User: The target is the D-xylose utilization operon transcriptional repressor from Actinomycetes.

Target sequence: MTKSVEPLATAAPLPSSRRHQIADWLREQIVKGALPPGSQLKQDVLAAHLGASPGPVREALRQLESEGLVHHIPNRGAFVATVSAEELLGVLLPVRLAIEQFAVEAACADPAVLAELERLVALMDRAAGDDDLEQLNDLDVLFHETIVKSARSEHAMQLWASVQPRIRMQIYRLAKRHESPFAIPDEHRALLEAIRAGGPDGRRSALDTHIVASARELLAVAEPE

Starting binder sequence: MTLEELEKAVKKVQKTKDKKETRRLLREANKMQAEMFETGDDDHEKFHKLFQLWPILFALKNQ

The predicted pose of the binder on its target:
Amino acid sequence: MTKSVEPLATAAPLPSSRRHQIADWLREQIVKGALPPGSQLKQDVLAAHLGASPGPVREALRQLESEGLVHHIPNRGAFVATVSAEELLGVLLPVRLAIEQFAVEAACADPAVLAELERLVALMDRAAGDDDLEQLNDLDVLFHETIVKSARSEHAMQLWASVQPRIRMQIYRLAKRHESPFAIPDEHRALLEAIRAGGPDGRRSALDTHIVASARELLAVAEPE
Amino acid sequence: MTLEELEKAVKKVQKTKDKKETRRLLREANKMQAEMFETGDDDHEKFHKLFQLWPILFALKNQ
Repeated sequence: MTKSVEPLATAAPLPSSRRHQIADWLREQIVKGALPPGSQLKQDVLAAHLGASPGPVREALRQLESEGLVHHIPNRGAFVATVSAEELLGVLLPVRLAIEQFAVEAACADPAVLAELERLVALMDRAAGDDDLEQLNDLDVLFHETIVKSARSEHAMQLWASVQPRIRMQIYRLAKRHESPFAIPDEHRALLEAIRAGGPDGRRSALDTHIVASARELLAVAEPE
Repeated sequence: MTLEELEKAVKKVQKTKDKKETRRLLREANKMQAEMFETGDDDHEKFHKLFQLWPILFALKNQ
């Protein structure tokens, strides 16, 4: 039995498995566009670059396929998923909207949830001031995930987990093209006020505007033809 | 930044737990790896070292 020296770096007990580390790395490269949509993910190339054996790499790719970030084509291998504007607007965003509209009633009724959402907006203000776009994207995800979690619905969270990464990938790519960083905290502050002060119809409408109308506007700018 | 500078900075942030610096270093590691992919740089030892540092930074960012 070989015992490795535990450096002071791991405040958490043990590092995640090799498969999880590879999956986390790949997910971040895919979502942030370093591995662009449609590009091929060759197992042997990844194994060589990451200093990993083929087994953990294959397992990580399988996990990302279950998350919808990787698509396997028989006899061709694994590829970074593509999401069309039609699929984003017609499928992914409507599903996200339905989940959040269901959950927002629990969120607005819970002062601890509202306080957390307010704290997240304050963090967005700081990230915008630092021009930290990656942190803004992470906080955006946390804001909406906090709403979904407030419903305490296993099914809502499972559906959220299945659609959120693909939505994040597309929104991150489009948002990098033109946004002032302060638009993000301003939009979320406005949404939080509508959640707090609106009636049920007002909350549902504010979510629709925030989630669907904003994405439609970004896509119209990105596709000028 | 160089790989040696990144290694030193990672060791420092492991002690300080500075989350803003951790996020900056993670962006630097991602940038270095992306440049290697784009230029076809085959220096696997460099990439291995970057991937040894990357999970440390990612865990620190998320704790």

Reply: All structures and outcomes here are computed predictions, and none has been checked by experiment.

User: Assess whether Asn30Asp/Gln33His in the binder damages binding to the target.

Reply: It does; binding is predicted to suffer. Both positions lie in the binder's second helix. Asp30 keeps the hydrogen bond that Asn30 makes to target Gln29 and adds a salt bridge to target Lys32, but also brings its negative charge near target Glu134. His33, like Gln33, lies against target Trp25 and hydrogen bonds to it. These contacts do not clearly explain the decline, and neither mutation can be blamed alone. The starting binder remains the parent sequence, on which the next mutant is built.

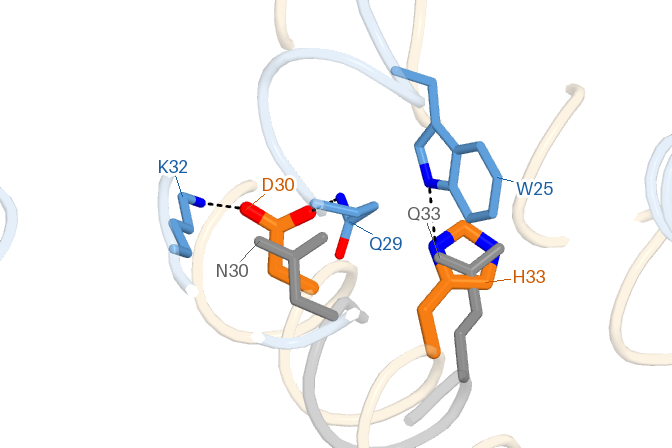
Asn30Asp/Gln33His, with old side chains in gray, new ones in orange, and target Trp25, Gln29 and Lys32 in blue. The close-ups each come from a single predicted structure, whose polar contacts are dashed; some don't hold up in repeat predictions, and the text doesn't count them.

User: If we introduce Arg23Met/Arg27Gln, should we expect the binder to improve?

Reply: No, expect a steep decline. In the parent sequence, both of these second-helix arginines form salt bridges with target Asp132, while Arg23 rests against target Gln135 and Arg27 against target Glu134. With neutral replacements, the binder cannot be placed reliably on the target. This acidic patch probably needs positive charge opposite it, so the arginines stay.

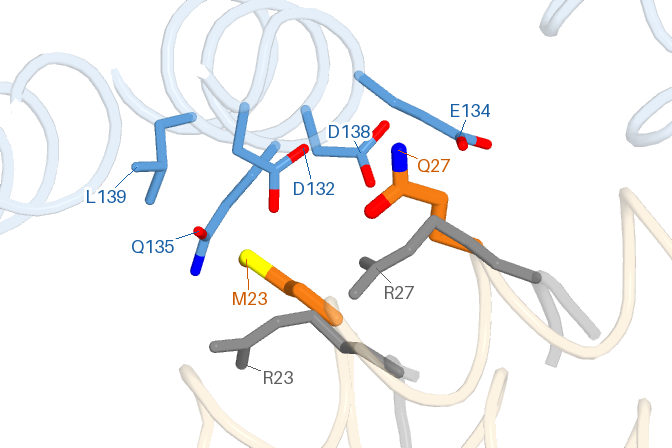
Arg23Met/Arg27Gln with target Asp132, Glu134, Gln135, Asp138 and Leu139.

User: Determine whether the Asn30Asp/Phe37Leu mutant retains, exceeds, or falls short of the binding of the parent sequence.

Reply: It is predicted to exceed it. Asp30 again keeps the hydrogen bond to target Gln29 and gains a salt bridge to target Lys32, close to the like charge of target Glu134. Further along the second helix, Phe37 sits against target Trp25 and His49, whereas the smaller Leu37 only grazes those residues and target Leu35.

Asp30 appears in both a worse mutant and a better one, so its partner mutation seems to matter, but neither change is seen alone. Both are carried forward in the new parent sequence.

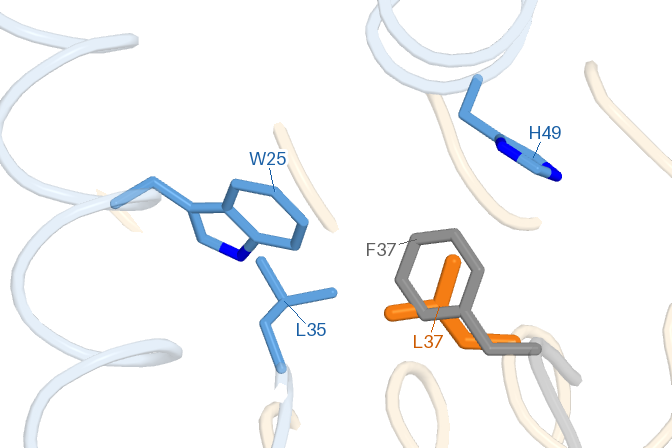
Phe37Leu with target Trp25, Leu35 and His49.

User: Assess whether Leu37Phe/Phe51Ile damages binding.

Reply: It does; predicted binding suffers badly. The mutant restores phenylalanine at the lightly engaged position 37 and replaces Phe51, whose ring reaches from the third helix to nestle among target Gln21, Ile22, Trp25 and Leu50. No dependable bound structure emerges. Since the starting binder docks with Phe37, the likelier cause is Ile51, which is hydrophobic but lacks the broad, flat face of a ring. Neither mutation is kept.

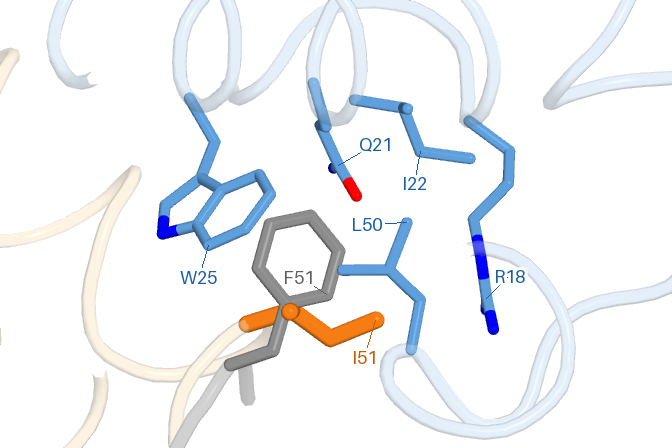
Phe51Ile with target Arg18, Gln21, Ile22, Trp25 and Leu50.

User: If we introduce Phe51Asn, should we expect an improvement?

Reply: No, expect a large decline. Asparagine is small and polar, a poor substitute for a ring lying against target Ile22, Trp25 and Leu50, and the binder's position becomes uncertain. This single mutation shows that Phe51 matters in its own right, probably because it covers that nonpolar surface. The parent sequence stands.

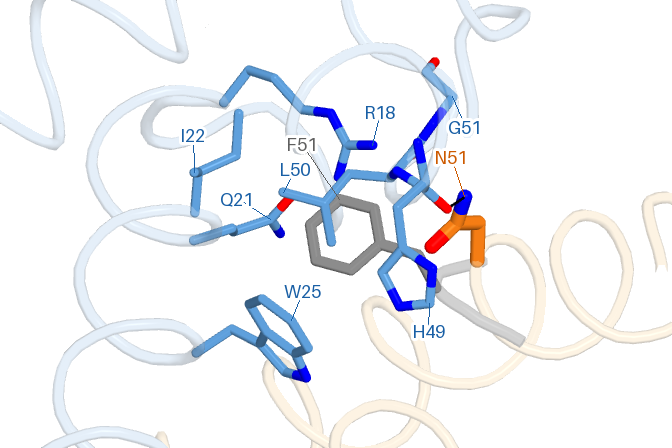
Phe51Asn with target residues including Gln21, Ile22, Trp25 and Leu50.

User: Does Phe58Trp retain, exceed, or fall short of the binding of the parent sequence?

Reply: It retains it, with about the same predicted binding. Phe58, in the third helix, lies along target Asp24 and Glu28, and Trp58 does likewise. The larger ring finds no new partner, which may be why it adds nothing. The parent sequence keeps Phe58.

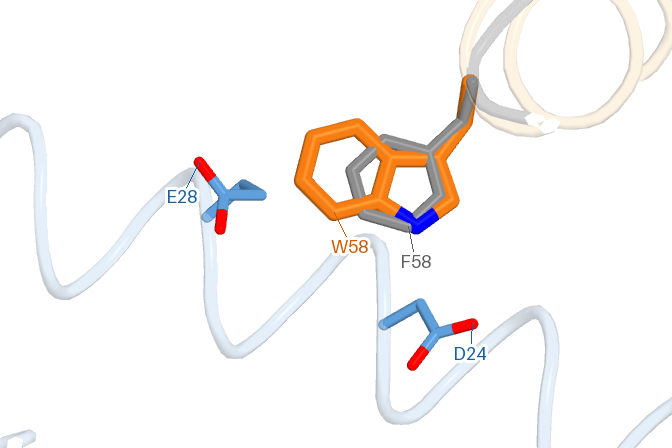
Phe58Trp with target Asp24 and Glu28.

User: Assess whether Trp54Phe damages binding to the target.

Reply: It does; computed binding drops sharply. Trp54, also in the third helix, spreads across target Asp24, Trp25 and Glu28. With Phe54 there is no trustworthy placement of the binder. An aromatic ring alone is apparently not enough here, and the wider surface of tryptophan may be needed to span this stretch of target helix. Trp54 stays.

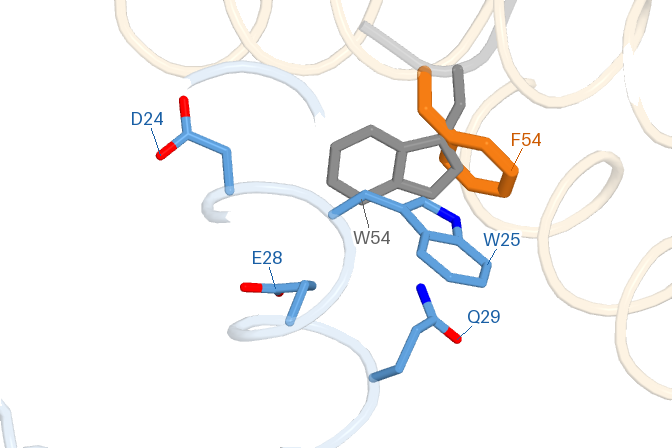
Trp54Phe with target Asp24, Trp25, Glu28 and Gln29.

User: If we introduce Gln33Tyr/Ala59Ser, should we expect the binder to improve?

Reply: No, expect it to fare far worse. Gln33 leans on target Trp25 and hydrogen bonds to it, while Ala59 in the third helix just brushes target Pro13. Neither replacement holds a consistent contact. The binder shifts, so its His44 leaves target Ala48 and His49, and its Phe47 leaves target Trp25. The bulky tyrosine may not fit beside Trp25, although a contribution from Ser59 cannot be excluded. Both mutations are dropped.

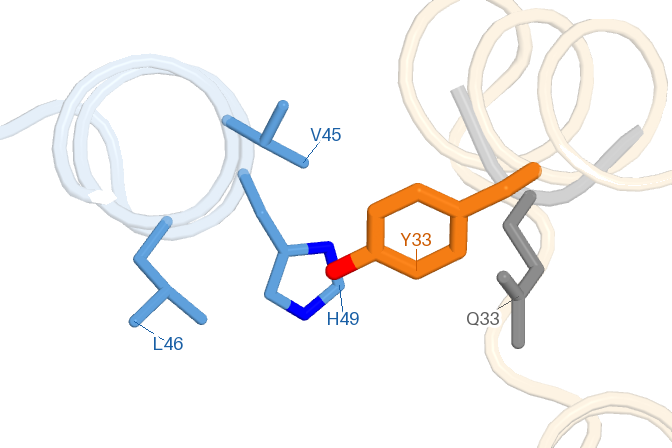
Gln33Tyr, with the old binder laid onto the new pose, and target Val45, Leu46 and His49.

User: Determine whether Phe47Ser/His48Met retains, exceeds, or falls short of the binding of the parent sequence.

Reply: It is predicted to fall far short. In the third helix, Phe47 fits against target Trp25, His49 and Leu50. His48 touches target Leu50 and Gly51, and its backbone hydrogen bonds to that of target His49. The mutant has no well-defined bound arrangement. Trading a large ring for a small polar serine plausibly leaves a gap, but that effect cannot be separated from the effect of Met48. The parent sequence is unchanged.

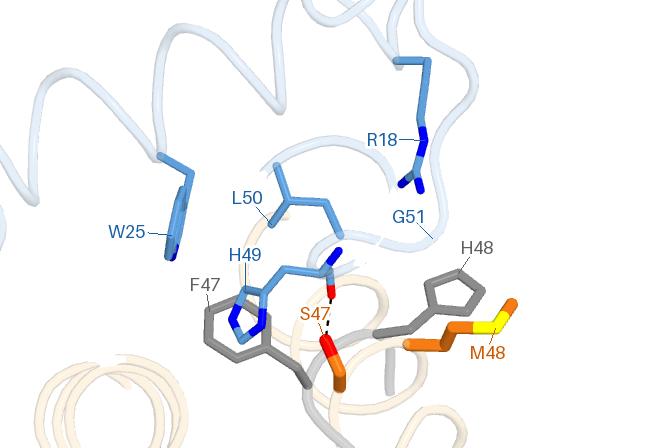
Phe47Ser/His48Met with target Arg18, Trp25, His49, Leu50 and Gly51.

User: Assess whether Pro55Asn damages binding.

Reply: It doesn't; predicted binding improves greatly. Pro55 and Asn55 both rest against target Gln21, so the contacts do not explain the gain. Proline lacks the backbone amide hydrogen used in helical hydrogen bonds and often bends a helix. Replacing it may steady the third helix, which presents Phe51, Trp54 and Phe58 to the target. Asn55 joins Asp30 and Leu37 in the parent sequence.

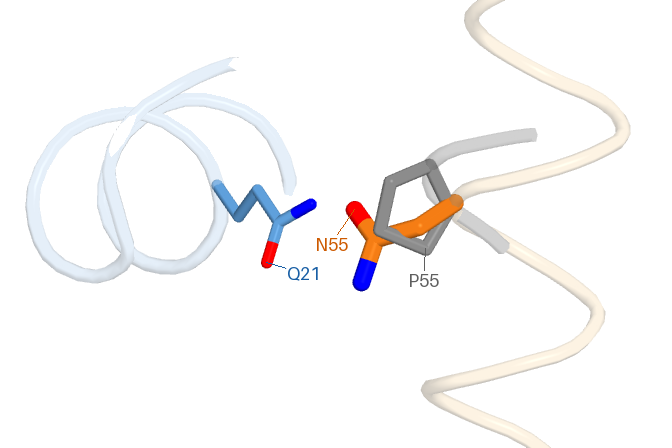
Pro55Asn with target Gln21.

User: If we introduce Lys20Arg/Ala34Pro, should we expect better binding?

Reply: No, expect a decline. Arg20 preserves the salt bridge that Lys20 makes to target Asp130. The binder's Ala34 lightly touches the target's own Ala34, whereas Pro34 has no lasting contact. Elsewhere, binder His44 loses its contact with target His49, binder Phe47 parts from target Leu50, and binder His48 loses its backbone hydrogen bond. Both mutations lie in the second helix, and distortion by proline is a reasonable but unproven explanation. Neither is carried forward.

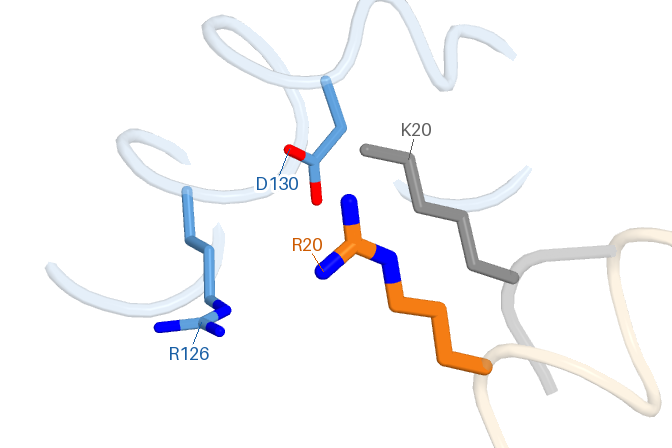
Lys20Arg with target Arg126 and Asp130.

User: Determine whether Arg23His retains, exceeds, or falls short of the binding of the parent sequence.

Reply: Its modelled binding falls short. His23 still touches target Gln135, but the salt bridge to target Asp132 is gone. Histidine is shorter than arginine and mostly uncharged at neutral pH, which suggests that reach and positive charge count here. Arg23 stays.

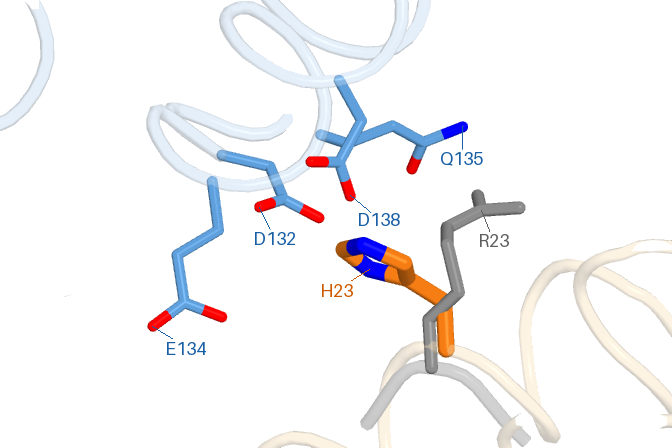
Arg23His with target Asp132, Glu134, Gln135 and Asp138.

User: Assess whether Phe47His/Trp54His damages binding to the target.

Reply: It does; binding is expected to suffer severely. Both original rings press against target Trp25, with Phe47 also meeting target His49 and Leu50, and Trp54 meeting target Asp24 and Glu28. The mutant yields no convincing complex. Smaller, more polar histidines probably cover this surface poorly, though their separate effects are unresolved here. The parent sequence keeps both original residues.

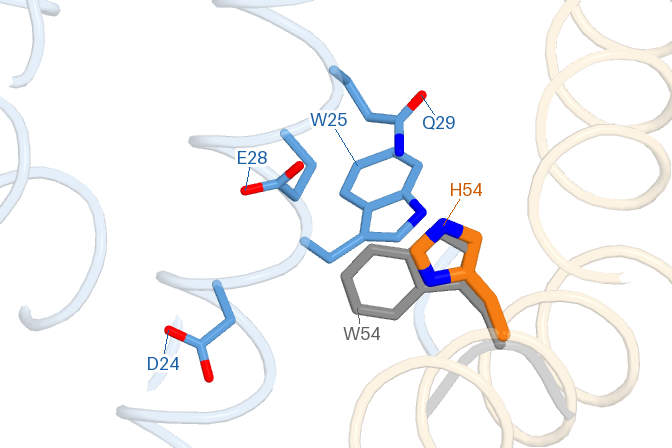
Trp54His, with the mutant laid onto the parent sequence's pose, and target Asp24, Trp25, Glu28 and Gln29.

User: If we introduce Phe51Glu/Trp54Arg, should we expect the binder to improve?

Reply: No, expect a major decline. Arginine could in principle pair with target Asp24 or Glu28, which Trp54 lies across, but the prediction settles on no reliable binding mode. Glu51 would put a charge where Phe51 meets the nonpolar target Ile22 and Leu50, and both rings beside target Trp25 are lost. Any benefit from charge pairing seems too small to compensate, and the mutant is set aside.

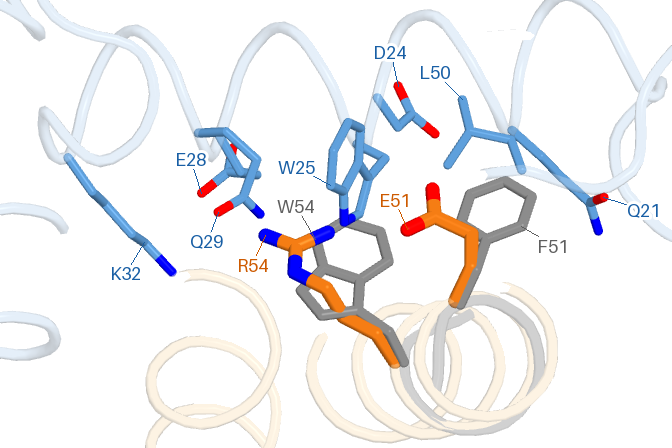
Phe51Glu/Trp54Arg laid onto the parent sequence's pose, with target residues including Asp24, Trp25, Glu28 and Leu50.

User: Does Trp54His alone retain, exceed, or fall short of the binding of the parent sequence?

Reply: It falls far short in the predictions. His54 still meets target Trp25 but no longer reaches target Asp24 or Glu28. Binder His44 gains a hydrogen bond to target His49, and binder Asp30 is no longer close to target Glu134, yet these changes do not rescue the mutant. Together with Trp54Phe, this suggests that the position needs tryptophan's full double ring. Trp54 is kept.

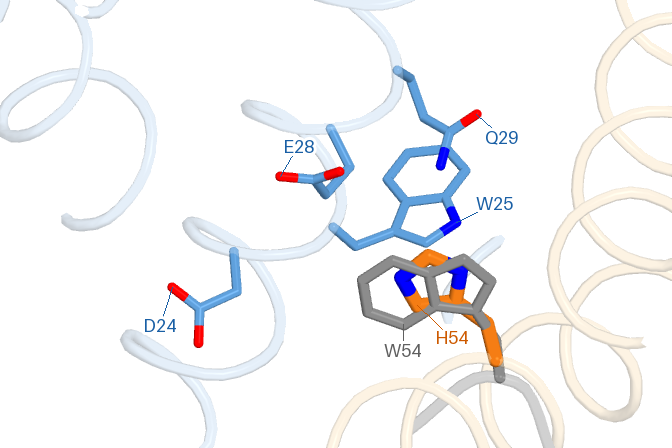
Trp54His with target Asp24, Trp25, Glu28 and Gln29.

User: Which design is best overall, and what does this target want from a binder?

Reply: The best is Asn30Asp/Phe37Leu/Pro55Asn, which has a confidently modelled interface and is predicted to bind far better than the starting binder.

Final sequence: MTLEELEKAVKKVQKTKDKKETRRLLREADKMQAEMLETGDDDHEKFHKLFQLWNILFALKNQ

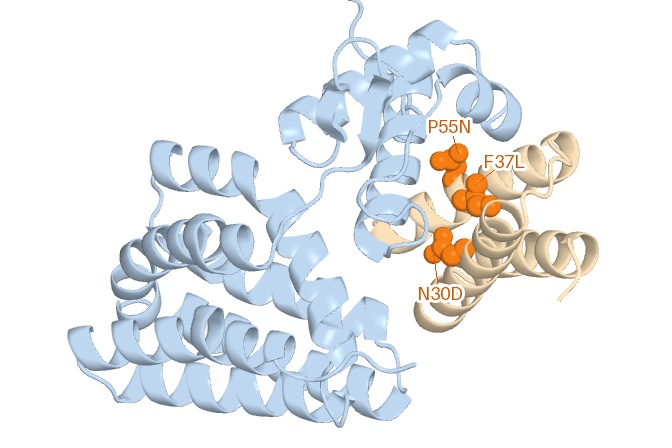
The whole final complex, with the target in pale blue, the binder in pale orange, and binder side chains Asp30, Leu37 and Asn55 as orange spheres.

The predictions favor an aromatic face on the binder's third helix, set around target Trp25 and Leu50. The evidence is clearest for phenylalanine at 51 and tryptophan at 54, while support for Phe47 comes only from paired mutations. Position 58 accepts either of those rings. Asparagine at 55 is strongly preferred to proline, possibly because it makes a more regular helix.

On the second helix, they favor long, positive side chains facing target Asp130 and Asp132, most clearly Arg23, alongside Lys20 and Arg27. Asp30 and Leu37 are favored as a pair, and Gln33 is best left beside target Trp25, although it changes only in combination with other mutations.

They argue against smaller or more polar replacements for the central aromatic residues, against removing positive charge opposite the acidic patch, and against proline within the binding helices.